# Nanobody mutants against the pentatricopeptide repeat protein ELI1

The target was the chloroplastic-like pentatricopeptide repeat-containing protein ELI1 from Vitis vinifera.

Target sequence: MYAKCGKIDDACLVFVKTSEKDVALWNAMILGLAYHGDGSDSLAVFSQMERTGVQPNDVTFIGVLSACNHSGLVEEGRVQFSSMADKHGLSPKLEHCACMLDLLGRVGHLKEAYELVQNMEGGRTLLELGDR

Starting nanobody, numbered sequentially along the chain: QVKLEESGGGLVQAGGSLRLSCAASGRTSDLFLMGWFRQTPGKERELVAAIILVIGRTHYADSVKGRFTISRDNAKSTVYLQMNSLKPEDTAVYYCAASEGVGNWDYWGPGTQVTVSS

All structures and binding effects below are computed predictions and would have to be confirmed by experiment.

## 1. L33F/I55R

With L33F/I55R, predicted affinity fell sharply from that of the starting design, and both edits were dropped. Binder Leu33 in CDR1 had grazed target Val16 and Lys21, while Ile55 in CDR2 had rested against target Asp41 and Val45. The mutant could not be placed reliably on the target. A bulkier ring or a charge beside nonpolar Val45 may have been responsible.

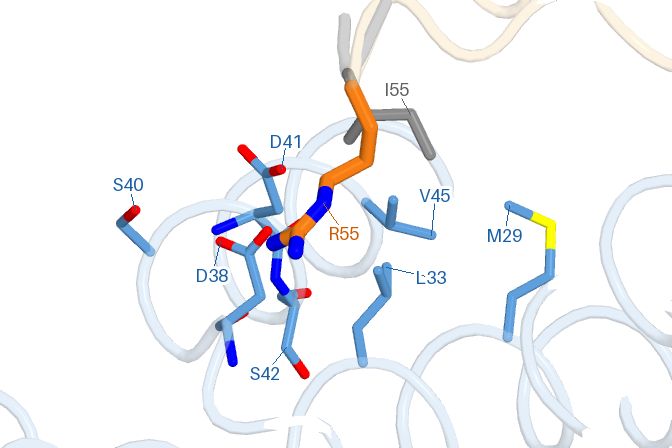
I55R laid onto the earlier pose near target Leu33, Asp41 and Val45, with the old side chain gray, the new one orange and target residues blue. Throughout, dashed lines are the polar contacts of just the one model drawn; the text goes by what most predictions agree on, which may be fewer bonds.

## 2. V102Q/W105Y

The CDR3 mutant V102Q/W105Y was expected to be a stronger binder and became the best design so far. Gln102 preserved contact with target Thr52 but lost the backbone hydrogen bond to target Lys21. Where Trp105 had only brushed target Val16, Tyr105 formed a hydrogen bond to its backbone, and binder His59 also reached Val16. The new bond plausibly helped, although neither edit was tested alone.

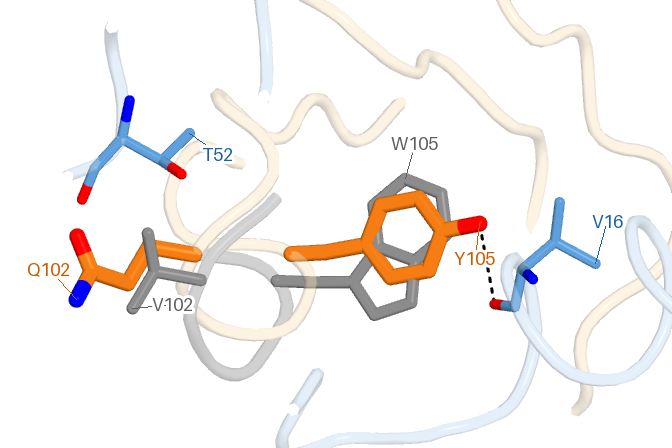
V102Q/W105Y with target Val16 and Thr52.

## 3. D30Y/G101H

D30Y/G101H was far inferior by the score and was discarded. Binder Asp30 in CDR1 had made a salt bridge with target Arg51 and a backbone hydrogen bond to target Gln48. Gly101 in CDR3 had lain lightly against target Lys21, Trp26 and Thr52. No dependable pose emerged for the mutant, so loss of the charge pair and crowding at the former glycine both remained possible causes.

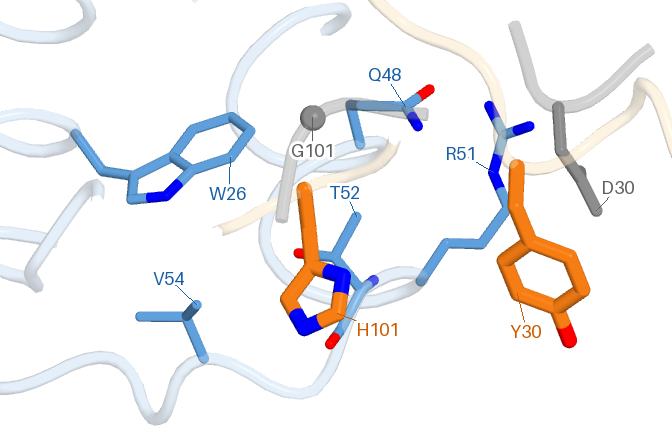
D30Y/G101H near target Trp26, Gln48, Arg51 and Thr52.

## 4. Y105S

Y105S lowered predicted affinity, so tyrosine was retained. The hydrogen bond to the target's Val16 backbone disappeared, and Ser105 made no lasting contact, presumably because its hydroxyl could not reach as far. Binder Ile52 and His59 also left Val16 as Leu47 moved against it. Binder Arg57 switched its salt bridge from target Asp9 to Asp41, and Gly101 gained a backbone hydrogen bond to target Trp26.

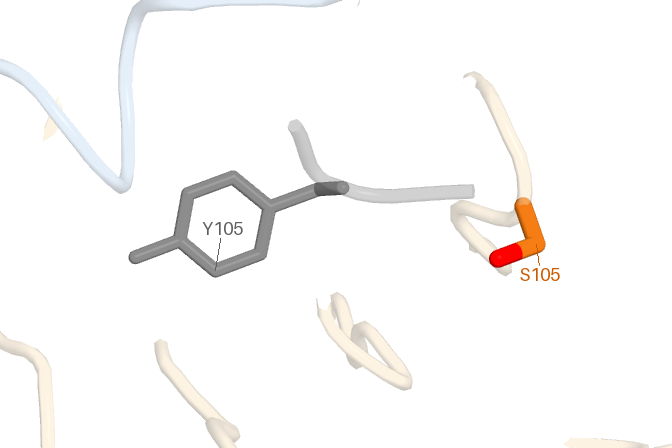
Y105S, with the old binder laid onto the new pose and no target residue close enough to draw.

## 5. F32R/I52L

The F32R/I52L mutant was expected to bind more weakly and was set aside. Binder Phe32 in CDR1 had nestled among target Phe15, Trp26 and Gln48, and Ile52 in CDR2 had covered target Cys12 and Val16. The mutant adopted a different pose: Arg32 paired with target Asp58 but lay near the like charge of target Lys93, while Leu52 met target Glu95. The original, largely nonpolar patch probably suited arginine poorly, though the Ile52 change may also have contributed.

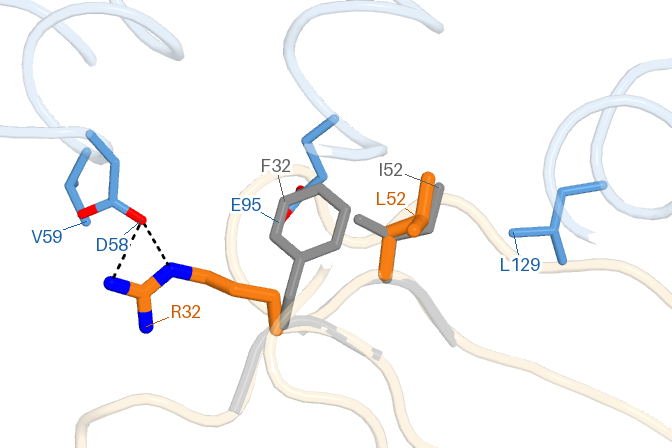
F32R/I52L, with the old binder laid onto the new pose, near target Asp58, Val59, Glu95 and Leu129.

## 6. L33I/Y105R

Predicted affinity fell with L33I/Y105R, and neither edit was kept. Binder Ile33 touched target Val16 as leucine had, but Arg105 failed to replace the tyrosine's hydrogen bond. Binder Ala50, Ile52 and His59 lost Val16, while framework residues Phe37 and Leu47 took it up. The similar rearrangement with Y105S suggested that Tyr105 helped hold the nanobody in position.

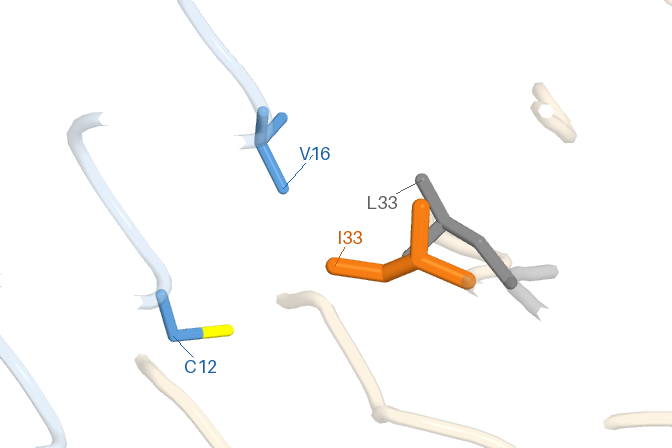
L33I beside target Cys12 and Val16.

## 7. F32Q/I55T

F32Q/I55T was expected to be a much weaker binder and was rejected. Binder Phe32 had contacted target Phe15, Trp26 and Gln48, and Ile55 had contacted target Leu33, Asp41 and Val45. With polar side chains at both positions, the pose became uncertain. Removing two hydrophobic anchors at once was a likely cause, but their shares could not be separated.

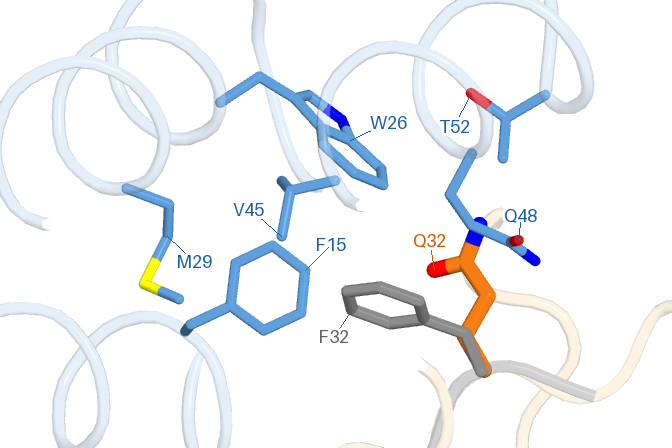
F32Q near target Phe15, Trp26, Met29 and Gln48.

## 8. N104W

N104W raised predicted affinity and was carried forward. Binder Asn104 in CDR3 had lain against target Ser19, with a hydrogen bond joining their backbones. Trp104 kept both interactions and extended across target Lys17 and Thr18. The broad indole ring probably buried more surface where the target helix runs into a loop, showing that a polar stretch can also accommodate an aromatic side chain.

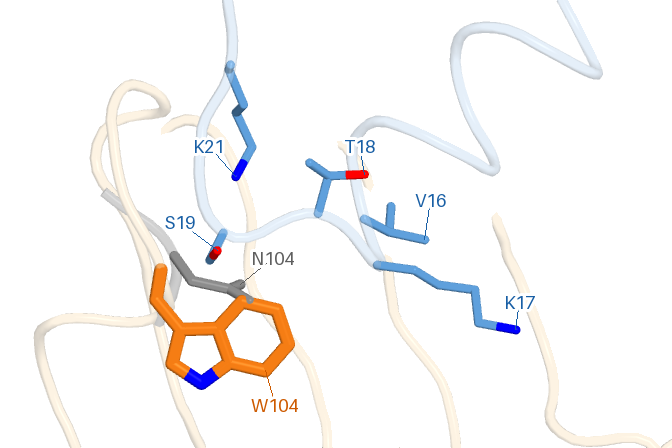
N104W alongside target Lys17, Thr18 and Ser19.

## 9. S29I

S29I left predicted affinity about the same and was not adopted. In the best design so far, binder Ser29 in CDR1 had no persistent target contact, and isoleucine only skimmed target Gln48 and Arg51. Such glancing contact with polar side chains probably offered little hydrophobic burial.

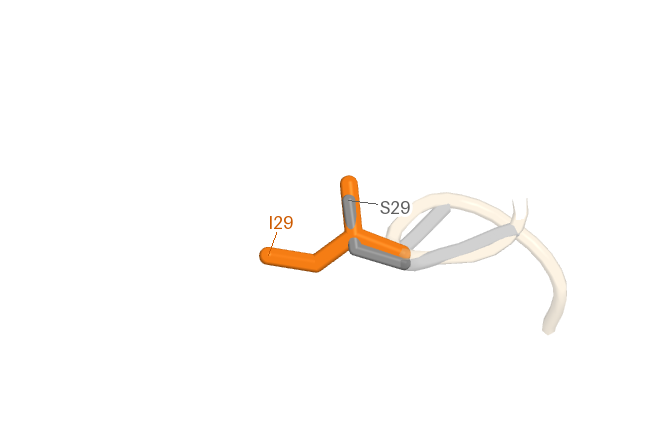
S29I, with no target residue close enough to draw.

## 10. G103S

The G103S mutant was comparable by the score, and glycine stayed. Both Gly103 and Ser103 in CDR3 hydrogen-bonded to target Lys21 through the binder's backbone. That bond needed no side chain, which may explain why a small one made no evident difference.

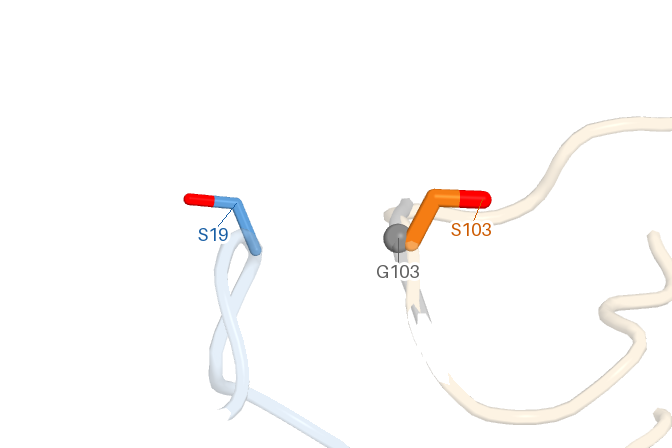
G103S near target Ser19.

## 11. F32M/Y105L

F32M/Y105L was inferior by the score and was not pursued. Binder Met32 still reached target Phe15, Trp26 and Gln48 but lacked the phenylalanine's contacts with Met29 and Val45. Leu105 lost the hydrogen bond to the target's Val16 backbone. Binder Trp104 picked up a bond to that backbone, but CDR3 gave up interactions with target Lys17, Lys21 and Thr52. Either the slimmer side chain at 32 or the missing hydroxyl at 105 could have accounted for the decline.

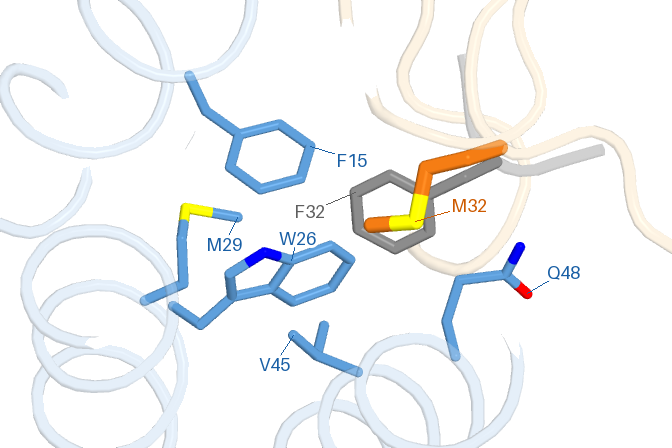
F32M among target Phe15, Trp26, Met29, Val45 and Gln48.

## 12. I55K

Predicted affinity dropped steeply with I55K, so isoleucine remained. Lys55 formed a salt bridge with target Asp38 and still touched target Asp41, but it lost target Val45. Binder Val54 shifted against Asp41 and Val45 without rescuing the result. Despite the nearby acids, a charge pair apparently could not replace branched hydrophobic packing, consistent with the earlier mutants carrying arginine or threonine here.

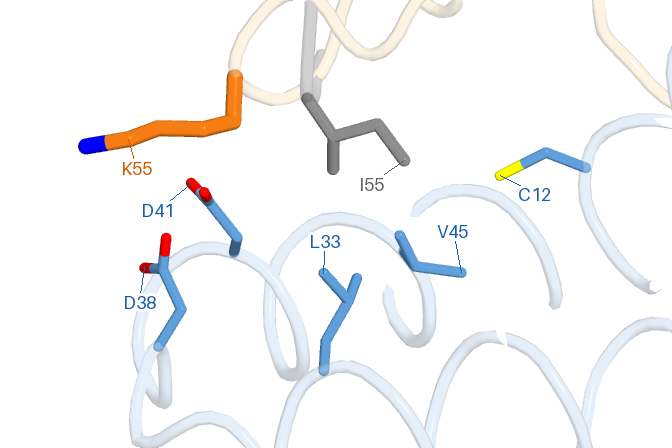
I55K near target Leu33, Asp38, Asp41 and Val45.

## 13. M34A

M34A was superior by the score and entered the best design so far. Neither methionine nor alanine at this CDR1 position made sustained contact with the target, so the contacts did not explain the gain. Position 34 typically points into a nanobody's core, and a smaller residue might have altered how the loop sat.

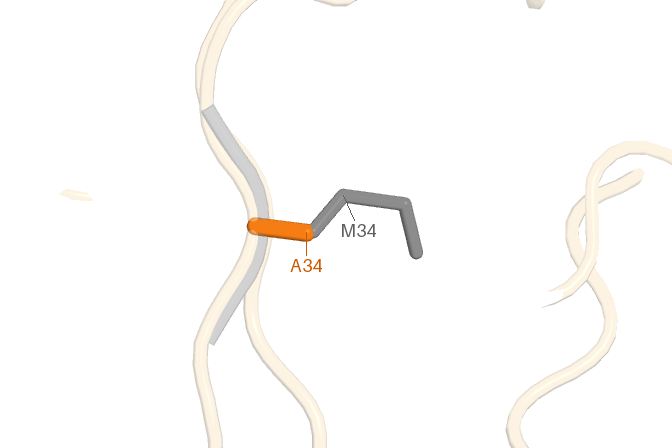
M34A, with no target residue near enough to be shown.

## 14. A50I/V54P

Predicted affinity rose with A50I/V54P, and both CDR2 edits were kept. Ile50 contacted target Val16, as alanine had, but with a larger hydrophobic side chain. Pro54 only grazed target Ala44, against which valine had rested. Binder Leu33 gained target Phe15 and Gly101 gained a backbone hydrogen bond to target Lys21, while Arg57 lost target Cys12. Fuller packing around Val16 or a stiffer loop could each have contributed.

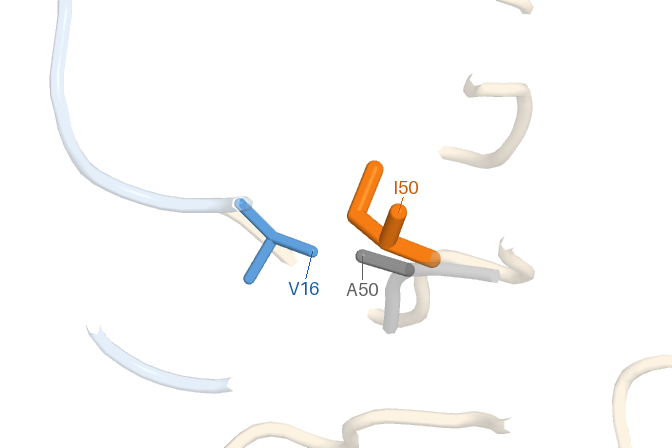
A50I beside target Val16.

## 15. F32W

The F32W mutant was expected to be a far weaker binder and was discarded. Binder Phe32 had fitted among target Phe15, Trp26, Val45 and Gln48, whereas tryptophan yielded no trustworthy pose. Aromatic character alone was therefore insufficient. Together with the arginine, glutamine and methionine mutants, this suggested a site closely matched to the size and shape of a phenyl ring.

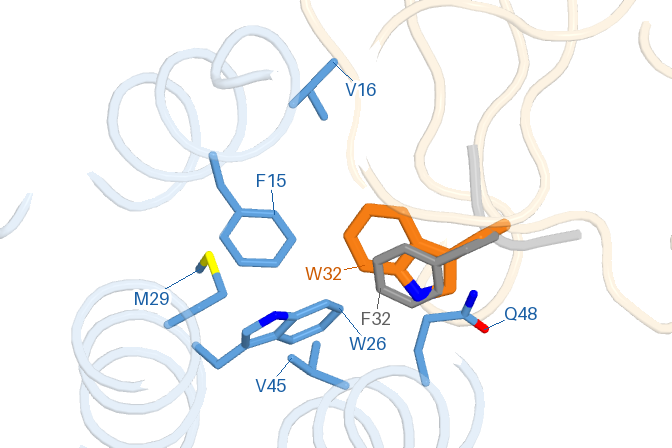
F32W among target Phe15, Trp26, Val45 and Gln48.

## 16. L33F

On its own, L33F reduced predicted affinity, and leucine was retained. Binder Phe33 touched the same target residues, Phe15 and Val16. However, binder His59 lost Val16, Tyr105 lost its hydrogen bond to that residue's backbone, and Gln102 exchanged contact with target Lys21 for Trp26. The larger ring appeared to displace its neighbors.

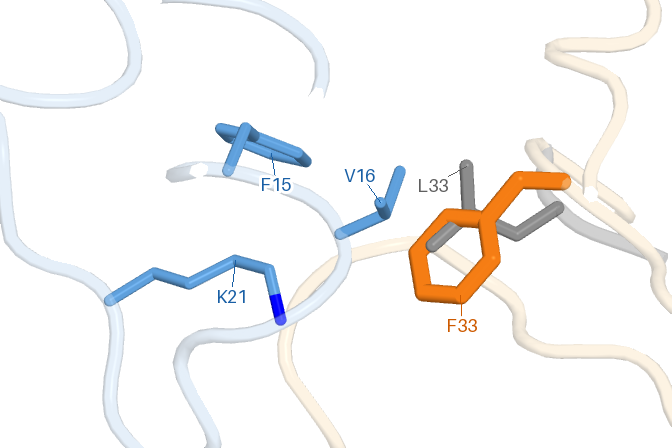
L33F near target Phe15, Val16 and Lys21.

## 17. R57Y

R57Y produced no clear change in predicted affinity and was not carried forward. Binder Arg57 in CDR2 had formed salt bridges with target Asp9 and Asp38 and touched target Ile8 and Leu33. Tyr57 instead lay against target Asp9 and Cys12. Binder Ile55 also lost target Val45, and Gly101 lost its bond to target Lys21. The salt bridges thus seemed replaceable, perhaps because ring packing compensated.

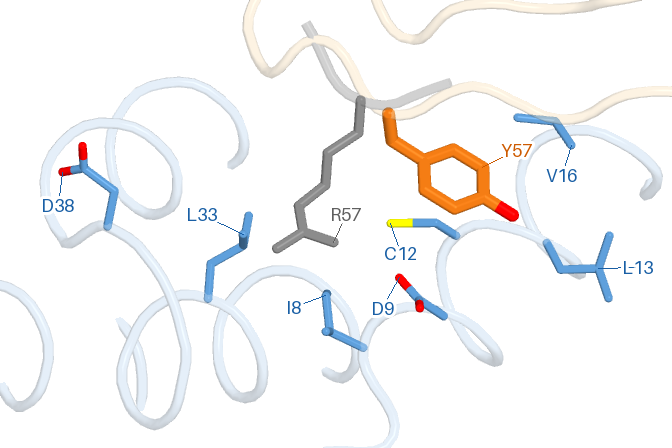
R57Y near target Ile8, Asp9, Cys12 and Asp38.

## 18. W104Y

W104Y was expected to bind about as well as the best design so far, which kept its tryptophan. Binder Tyr104 maintained contact with target Lys17 and Ser19 but not Thr18, while binder His59 gained Lys17. Either aromatic ring apparently covered enough of this surface.

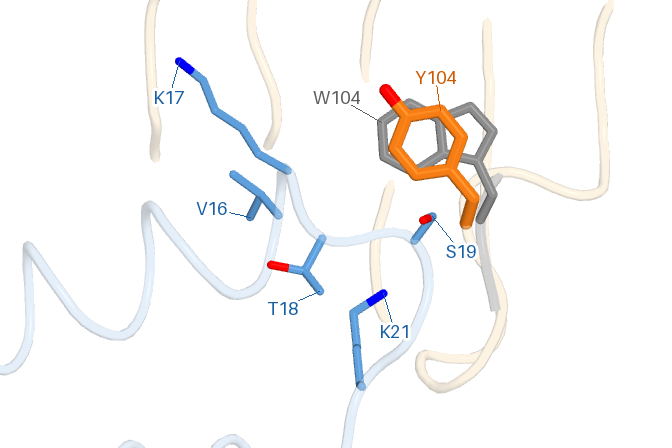
W104Y alongside target Lys17, Thr18 and Ser19.

## Final design

The best design overall combined M34A/A50I/V54P/V102Q/N104W/W105Y. It was far superior to the starting nanobody by the score, and its interface was predicted with confidence.

Final sequence: QVKLEESGGGLVQAGGSLRLSCAASGRTSDLFLAGWFRQTPGKERELVAIIILPIGRTHYADSVKGRFTISRDNAKSTVYLQMNSLKPEDTAVYYCAASEGQGWYDYWGPGTQVTVSS

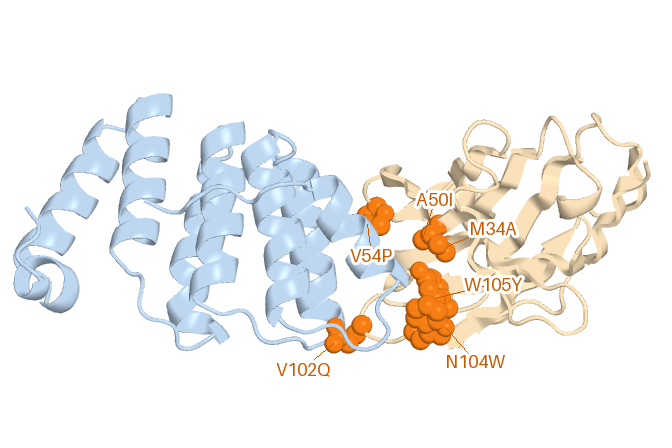
The final complex, with the target pale blue, the binder pale orange and side chains that differ from the start as orange spheres.

## What the target wants from a binder

The predictions favored closely fitted hydrophobic side chains on the target's helices. Binder position 32 was best served by phenylalanine, set against target Phe15, Trp26, Val45 and Gln48, and position 55 by isoleucine, against target Leu33, Asp41 and Val45. Target Val16 was a hub, surrounded by binder Leu33, Ile50, Ile52 and His59, with Tyr105 bonding to its backbone.

Along target Lys17 to Ser19, the predictions favored tryptophan or tyrosine at binder position 104. In the final model, binder residues 101 to 103 hydrogen-bonded with target Lys21, and Gln102 also bonded to target Trp26. Ala34 was preferred without a direct contact, while Ile50/Pro54 and Gln102/Tyr105 were gained only as pairs. Binder positions 29, 57 and 103 tolerated the substitutions tried.

The predictions argued against larger rings at binder positions 32 and 33, a positive charge at 55, shortening Tyr105 and the D30Y/G101H combination. Mutants that traded hydrophobic packing for a new salt bridge were predicted to bind less well.